# Substitutions in a minibinder against a Roadblock/LAMTOR2 domain-containing protein

The target was a Roadblock/LAMTOR2 domain-containing protein.

Target sequence: MTQSTLSDQIPDPSWVLGPIIEIGVRHALILSADGIVVGASGSLGRDESEGMAAMVSALHGAARAAAVVSLEAPEETPISTITVQLDASGTLMVMPAGGANAFIAASFGTDVPMNIVAHTLARQAKNLGEALMSVPTRSHGPAS

Starting binder sequence: DIEELIRELEGMEPDLMSEAEADAFEAAKELYEYYRERGDETGLRSVRRDLRWLLRRAKRRRRAREAQ

The predicted pose of the binder on its target:
């Protein structure tokens, strides 16, 4: 088995995205670290999701580089969360999943509390990471 | 009052909150104790808002169930 794409490991992203959408976010997205869409809420068309994934990936790279320098952090220090607020419009929040091989992003208006979104994303990122680690590799001796 | 919101939420049937909402509620209770001990009024306002949001959603689900 090759690990060429996360989309092969997550054929149905709705179990990750559904709980996020249920709390009232506007859009939600799972993307690979290099900006490829793994899954997107139905509120995003294909072109929109692809553009958002590419932009979120670029944002993450720039944010990490700036934060590492300004905080004098070790070069390999991962981001835990990115939050961007636009006055009156809402918030874009991004969290790593699966050891930063993937990211979950959500955009939401002012009607959903930021802490609720943060907790929900963190739970889904943890669940996704655990699912990726549990991909079967013959953990028990099969009847061979 | 935050303690009143907590008591109302603790009295709700468990299935009126999703798993994520229940986790958020437990986290909010921990944050309440943390901010209260430190006198962090900004943090307390954030916790109050979160608890009010959770309570409104649980009540909405209860009303929907009762209307069935």
């Amino acid at each position: 088995m090759t690990q060429s794409t996360l989309s092969d490991q997550i054929p149905d992203p709705s179990w990750v995205l559904g709980p996020i959408i249920e709390i009232g976010v506007r859009h939600a997205l799972i993307l690979s670290a290099d900006g490829i869409v793994v899954g997107a809420s139905g509120s995003l068309g294909r072109d929109e999701s692809e553009g958002m994934a590419a932009m979120v990936s670029a944002l993450h790279g720039a944010a990490r580089a700036a934060a590492v320098v300004s905080l004098e952090a070790p070069e390999e220090t991962p981001i835990s969360t990115i939050t961007v607020q636009l006055d009156a419009s809402g918030t874009l929040m991004v969290m790593p999943a699966g050891g930063a091989n993937a990211f979950i992003a959500a955009s939401f208006g002012t009607d959903v509390p930021m802490n609720i979104v943060a907790h929900t994303l963190a739970r889904q990122a943890k669940n996704l990471g655990e699912a990726l680690m549990s991909v079967p590799t013959r953990s028990h001796g099969p009847a061979s | 009052d935050i303690e009143e919101l907590i008591r109302e939420l603790e009295g709700m049937e468990p299935d009126l909150m999703s798993e994520a909402e229940a986790d958020a509620f437990e986290a909010a209770k921990e944050l309440y104790e943390y901010y209260r001990e430190r006198g962090d009024e900004t943090g307390l306002r954030s916790v109050r808002r979160d608890l009010r949001w959770l309570l409104r959603r649980a009540k909405r689900r209860r009303r929907a169930r009762e209307a069935q």

All structures and outcomes described here were computed, and none was measured.

## E19S/D23A

Binder residues E19 and D23, on helix 2, each formed a salt bridge with target R123. Replacing them with serine and alanine was predicted to destabilize the complex. No reliable binding mode emerged, perhaps because R123 was left without an acidic partner.

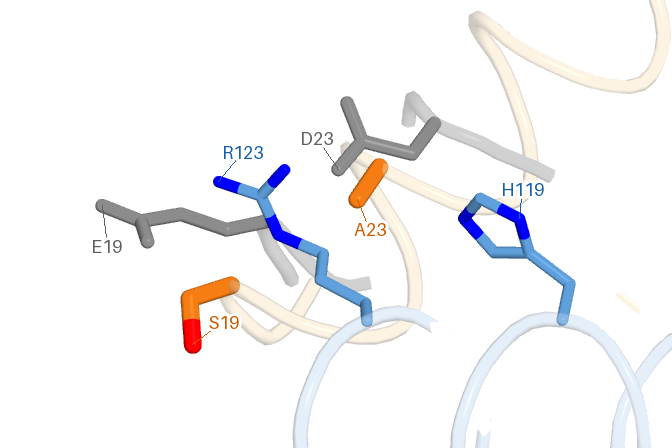
E19S/D23A near target H119 and R123, with old side chains in gray, new ones in orange and target residues in blue. The close-ups each come from a single predicted structure, whose polar contacts are dashed; only those that persist from model to model count as bonds in the text.

## E19P

Proline alone replaced binder E19, a salt-bridge partner of target R123. The substitution was predicted to be neutral and was not kept. Proline rested against R123, suggesting that the charge at position 19 was dispensable while binder D23 remained.

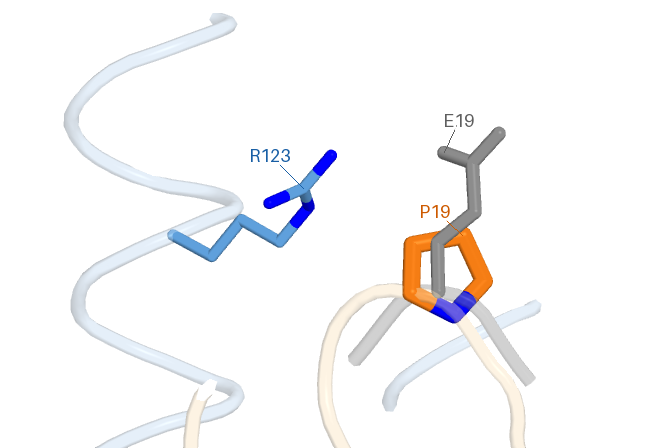
E19P beside target R123.

## S18P

Binder S18, a loop residue that grazed target E22, became proline. The design ranked about level with the starting sequence, which was retained. Proline made closer contact with E22, to no evident advantage.

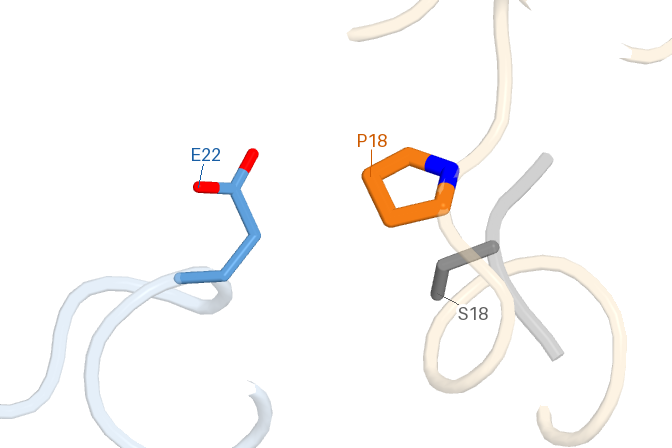
S18P beside target E22.

## A20L/A24G

On binder helix 2, A20 lay against target T120 and A24 against target H119. Changing them to leucine and glycine was predicted to be deleterious. The binder could not be placed with confidence. Leucine may have crowded the interface, or glycine may have loosened the helix.

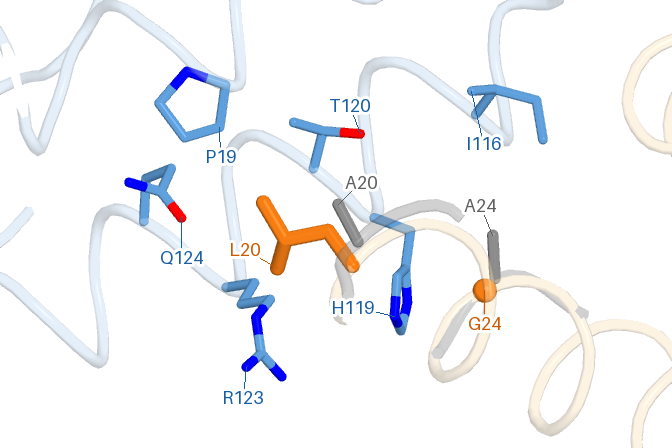
A20L/A24G overlaid on the earlier pose, near target P19, H119, T120 and R123.

## A24L

Leucine replaced binder A24, the neighbor of target H119. This design ranked worse than the start and lacked a well-defined docking arrangement. The space beside H119 was probably too tight for a large side chain.

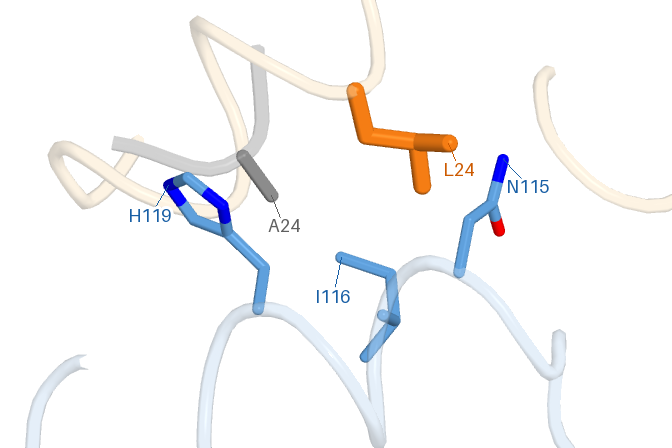
A24L with target N115, I116 and H119.

## A20L/A24M/D50E

The binder alanines facing target T120 and H119 became leucine and methionine, while D50 on helix 3, hydrogen-bonded to target N115, became glutamate. Together these substitutions were predicted to destabilize the complex, and the starting design stood. No dependable contacts could be assigned. All three side chains had grown, making crowding plausible, although no single one could be blamed.

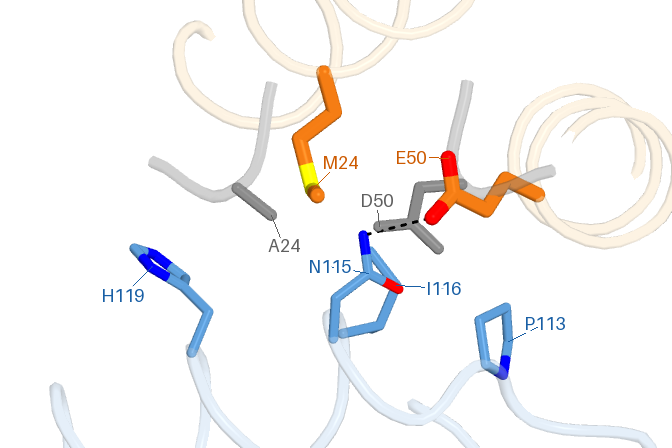
A24M and D50E with target P113, N115, I116 and H119.

## D50S/W53Y

Serine replaced binder D50, the partner of target N115, and tyrosine replaced binder W53. The tryptophan had lain against target I23, P113 and I116 and donated a hydrogen bond to the backbone of D111. The design ranked far better and became the best design so far.

S50 now sat against target I116. Y53 nestled among target I23, D111, V112, P113 and I116 and hydrogen-bonded to the backbone of I23. Helix 2 also changed partners: binder A20 met target P19, binder D23 hydrogen-bonded to target H119, and binder A24 lost contact with that histidine. Target E22 lost its salt bridge with binder R57 but was relieved of the nearby negative charge of binder E21.

The smaller ring may have fitted this largely nonpolar patch better while reaching a backbone polar group, and serine may have suited I116 better than a carboxylate did. Their contributions were not separated.

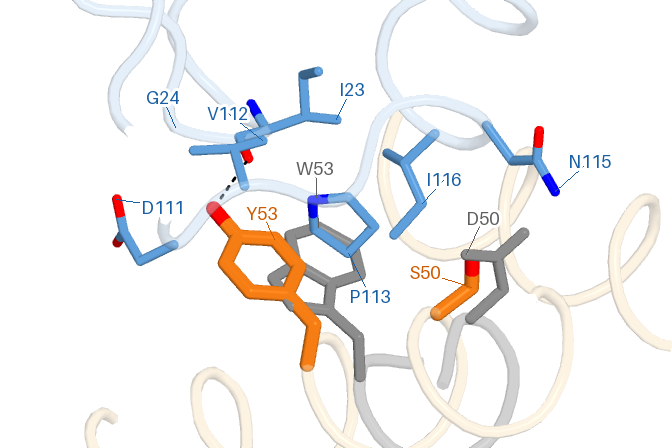
D50S/W53Y with target I23, D111, V112, P113, N115 and I116.

## R57K

Binder R57, which hydrogen-bonded to the backbone of target E22 and leaned on target I23, became lysine. The substitution was predicted to be deleterious and was dropped. Lysine made the same contacts, so these did not explain the difference.

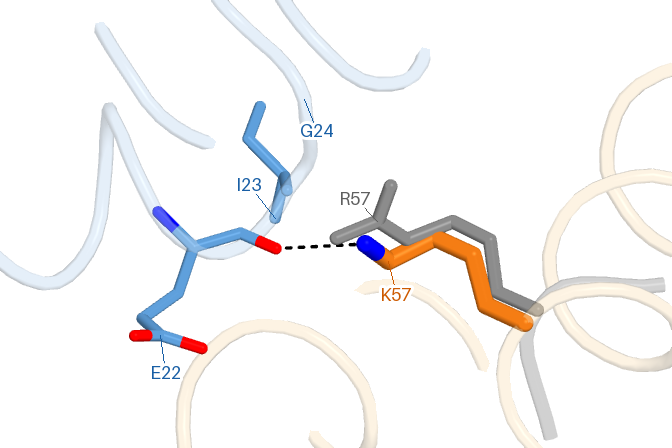
R57K with target E22, I23 and G24.

## E19G

Glycine replaced binder E19, removing the side chain paired with target R123. The ranking was essentially unchanged, and glutamate stayed. G19 only brushed target E22, while binder A20 gained contact and a backbone hydrogen bond with E22, and binder R57 lost contact with target I23. The salt bridge again appeared expendable, though the new contacts may have compensated for it.

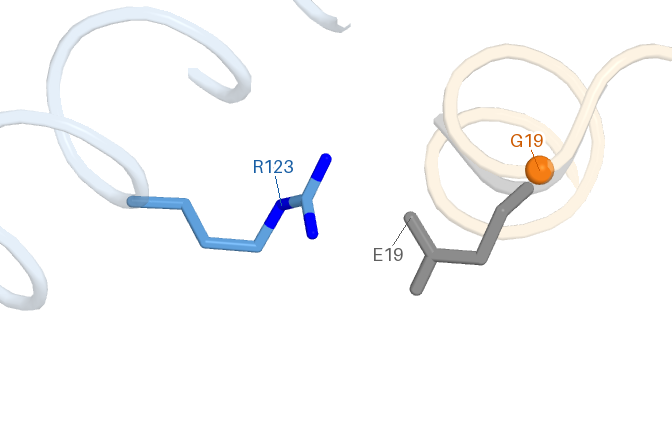
E19G beside target R123.

## Y53F/R57K

This design removed the hydroxyl of binder Y53, which bonded to the backbone of target I23, and put lysine in place of R57, which bonded to the backbone of target E22. It was predicted to destabilize the complex greatly, and no credible pose was found. Since R57K alone had cost less, the missing hydroxyl probably added to the damage.

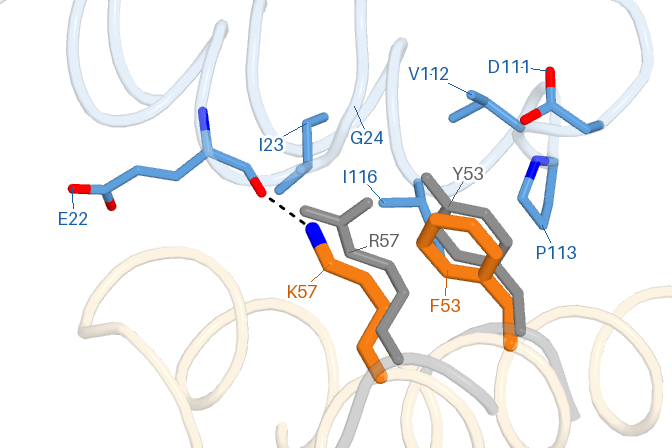
Y53F/R57K with target E22, I23, D111, P113 and I116.

## A27I/R57K

Isoleucine replaced binder A27, which abutted target H119, alongside the same lysine substitution next to target E22. The pair ranked far worse than the best design so far and left the binding geometry uncertain. The loss exceeded that of R57K alone, suggesting that a branched side chain fitted poorly against H119.

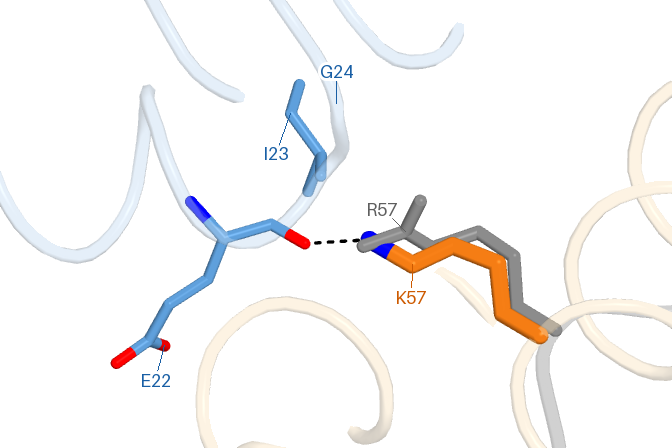
The R57K substitution of this pair, with target E22, I23 and G24.

## L31D

Binder L31, on helix 2, had no persistent contact with the target. Its replacement by aspartate was predicted to be beneficial and was carried forward. D31 made no persistent contact either, so the contacts offered no explanation. An indirect effect on the binder's charge or helix arrangement was possible.

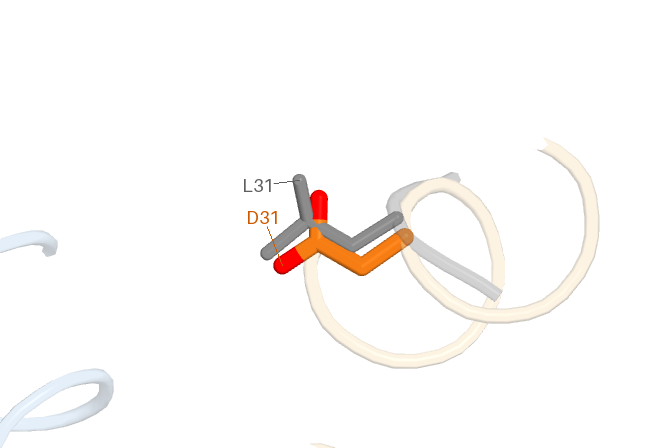
L31D, with no target residue near enough to be drawn.

## A20L/Y53W

Binder A20, against target P19, became leucine, and Y53, bonded to the backbone of target I23, reverted to tryptophan. The combination was predicted to be strongly deleterious.

L20 touched target P19 and R123. W53 lay on target I23, V112, P113 and I116 but lacked the backbone hydrogen bond. Binder E21 again approached the like charge of target E22, which also exchanged its contact with binder S18 for packing against R57. Target H119 regained binder A24 but lost D23 and A27. This partial return to the starting arrangement may have accounted for the loss, and either substitution could have driven it.

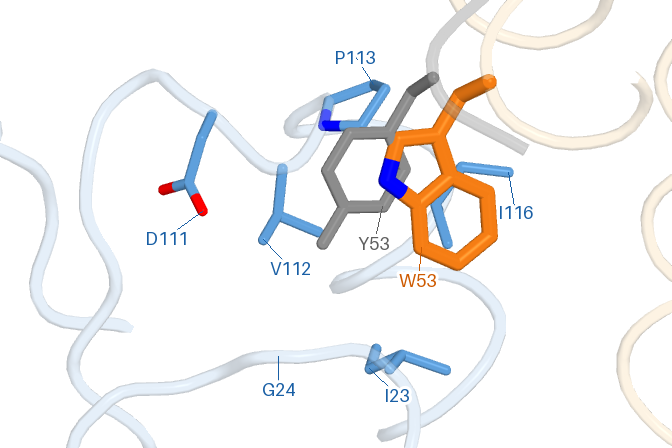
Y53W with target I23, D111, V112, P113 and I116.

## S50I/R56K/R57W

Three substitutions fell on binder helix 3, where S50 contacted target I116, R56 skimmed target D111, and R57 bonded to the backbone of target E22. The design ranked far worse and gave no trustworthy model of the complex. Added bulk at position 50 or 57, or the loss of arginine's reach, could have been responsible.

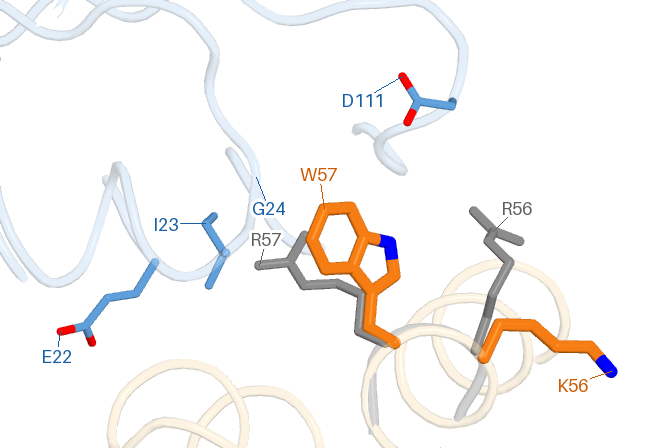
R56K and R57W overlaid on the earlier pose, with target E22, I23, G24 and D111.

## R49E

Glutamate reversed the charge of binder R49, which hydrogen-bonded to the backbone of target T110 and lay along target P113. The predicted effect was neutral, and arginine was retained. E49 kept the P113 contact without the hydrogen bond, implying that the bond contributed little.

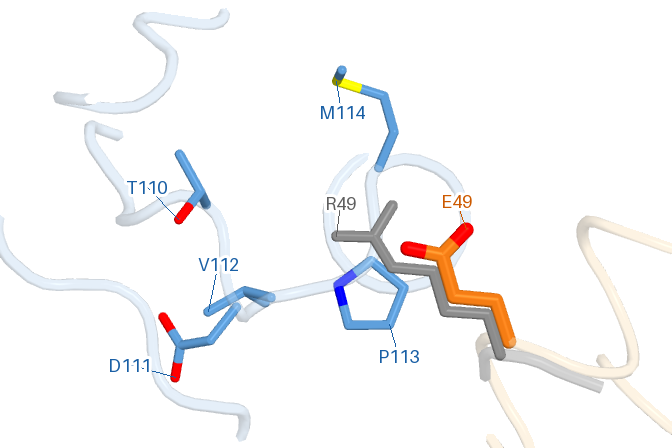
R49E beside target residues T110 to M114.

## S18L/E19P/K59Q

In the best design so far, binder S18 rested on target E22, E19 only grazed target R123, and K59 had no lasting target contact. Replacing them with leucine, proline and glutamine was predicted to stabilize the complex, and all three were kept.

L18 maintained the contact with target E22, binder P19 touched it lightly, and Q59 remained without a steady partner. Binder A20 gained packing and a backbone hydrogen bond with E22. Proline may have ordered the start of helix 2 while leucine offered more packing surface. However, E19P alone had been neutral earlier, as had E19G with the same new A20 contacts, so the source of the gain remained uncertain.

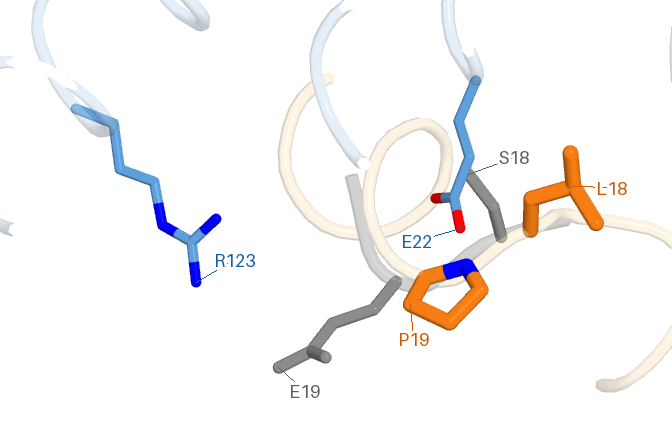
S18L and E19P with target E22 and R123.

## L18D/Y53F

Aspartate replaced binder L18 beside target E22, and phenylalanine replaced Y53, the hydrogen-bond partner of target I23. A large destabilization was predicted, with no convincing placement of the binder. Repulsion from E22 and loss of the hydroxyl were both plausible causes.

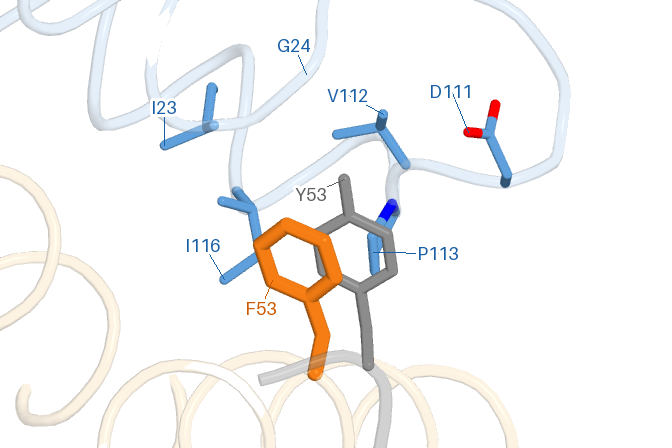
Y53F with target I23, D111, V112, P113 and I116.

## L18V/E21I/Y53Q

Binder L18 lay on target E22, E21 lightly touched target E22 and I23, and Y53 occupied the patch around target P113. Exchanging them for valine, isoleucine and glutamine was predicted to be highly deleterious. The interface could not be modelled reliably. Glutamine can form hydrogen bonds but lacks a broad aromatic face, which may have mattered, although the other substitutions could also have contributed.

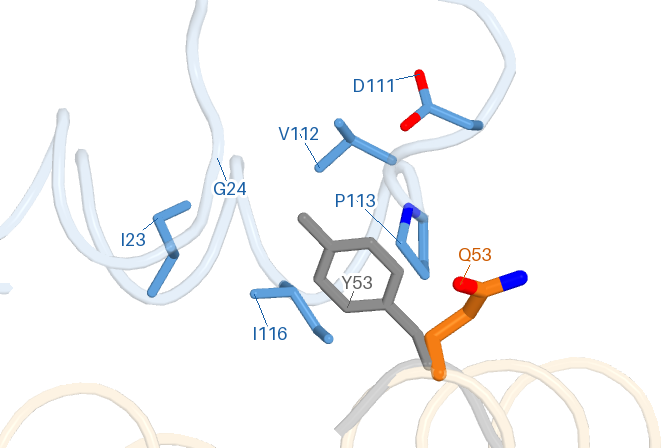
Y53Q overlaid on the earlier pose, with target I23, D111, V112, P113 and I116.

## E13D

Binder E13, a loop residue without sustained target contact, was shortened to aspartate. The design ranked about the same and was not adopted. D13 also stayed clear of the target, consistent with a conservative change outside the interface.

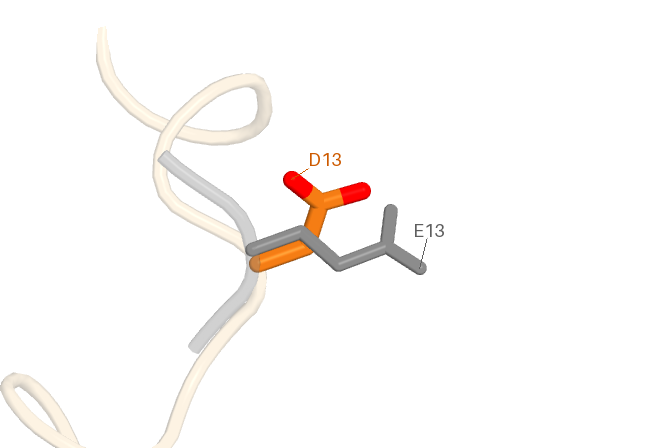
E13D, with no target residue close enough to be shown.

## The best design and the target's preferences

The best design overall carried S18L/E19P/L31D/D50S/W53Y/K59Q. It ranked far better than the start, and its interface was predicted with confidence.

Its sequence: DIEELIRELEGMEPDLMLPAEADAFEAAKEDYEYYRERGDETGLRSVRRSLRYLLRRAQRRRRAREAQ

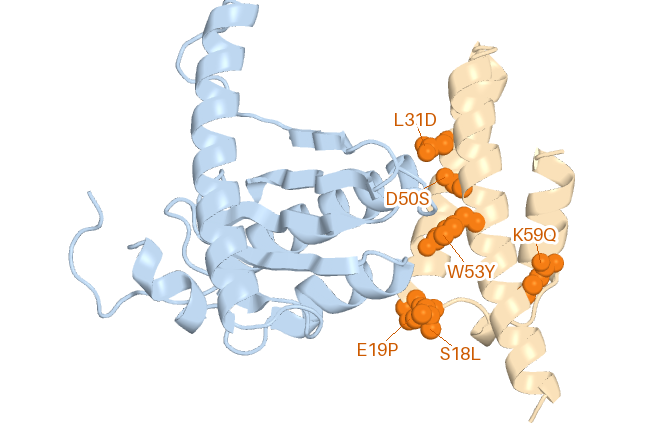
The whole final complex, with the target in pale blue, the binder in pale orange and side chains that differ from the start as orange spheres.

On binder helix 3, the predictions favored tyrosine at position 53, with its ring against target D111, V112, P113 and I116 and its hydroxyl reaching the backbone of I23. Every design that replaced it ranked far worse, although each carried other substitutions. Nearby, a small serine at 50 and a nonpolar leucine at 54 covered target I116, and binder S46 hydrogen-bonded to target N115; positions 46 and 54 were never varied. Arginine was preferred to lysine at 57, against the backbone of target E22, whereas position 49 accepted either charge.

On binder helix 2, the predictions favored keeping alanine at 20, 24 and 27 and aspartate at 23, where it engaged target H119 and R123. Leucine at 18 lay against target E22, position 19 tolerated the loss of its charge, and aspartate was preferred to leucine at 31 without any steady target contact. The changes to avoid, judged mostly from combined substitutions, were enlarging the helix 2 alanines, leaving target R123 without an acidic partner, placing a carboxylate beside target E22, and removing the hydroxyl or ring of binder Y53.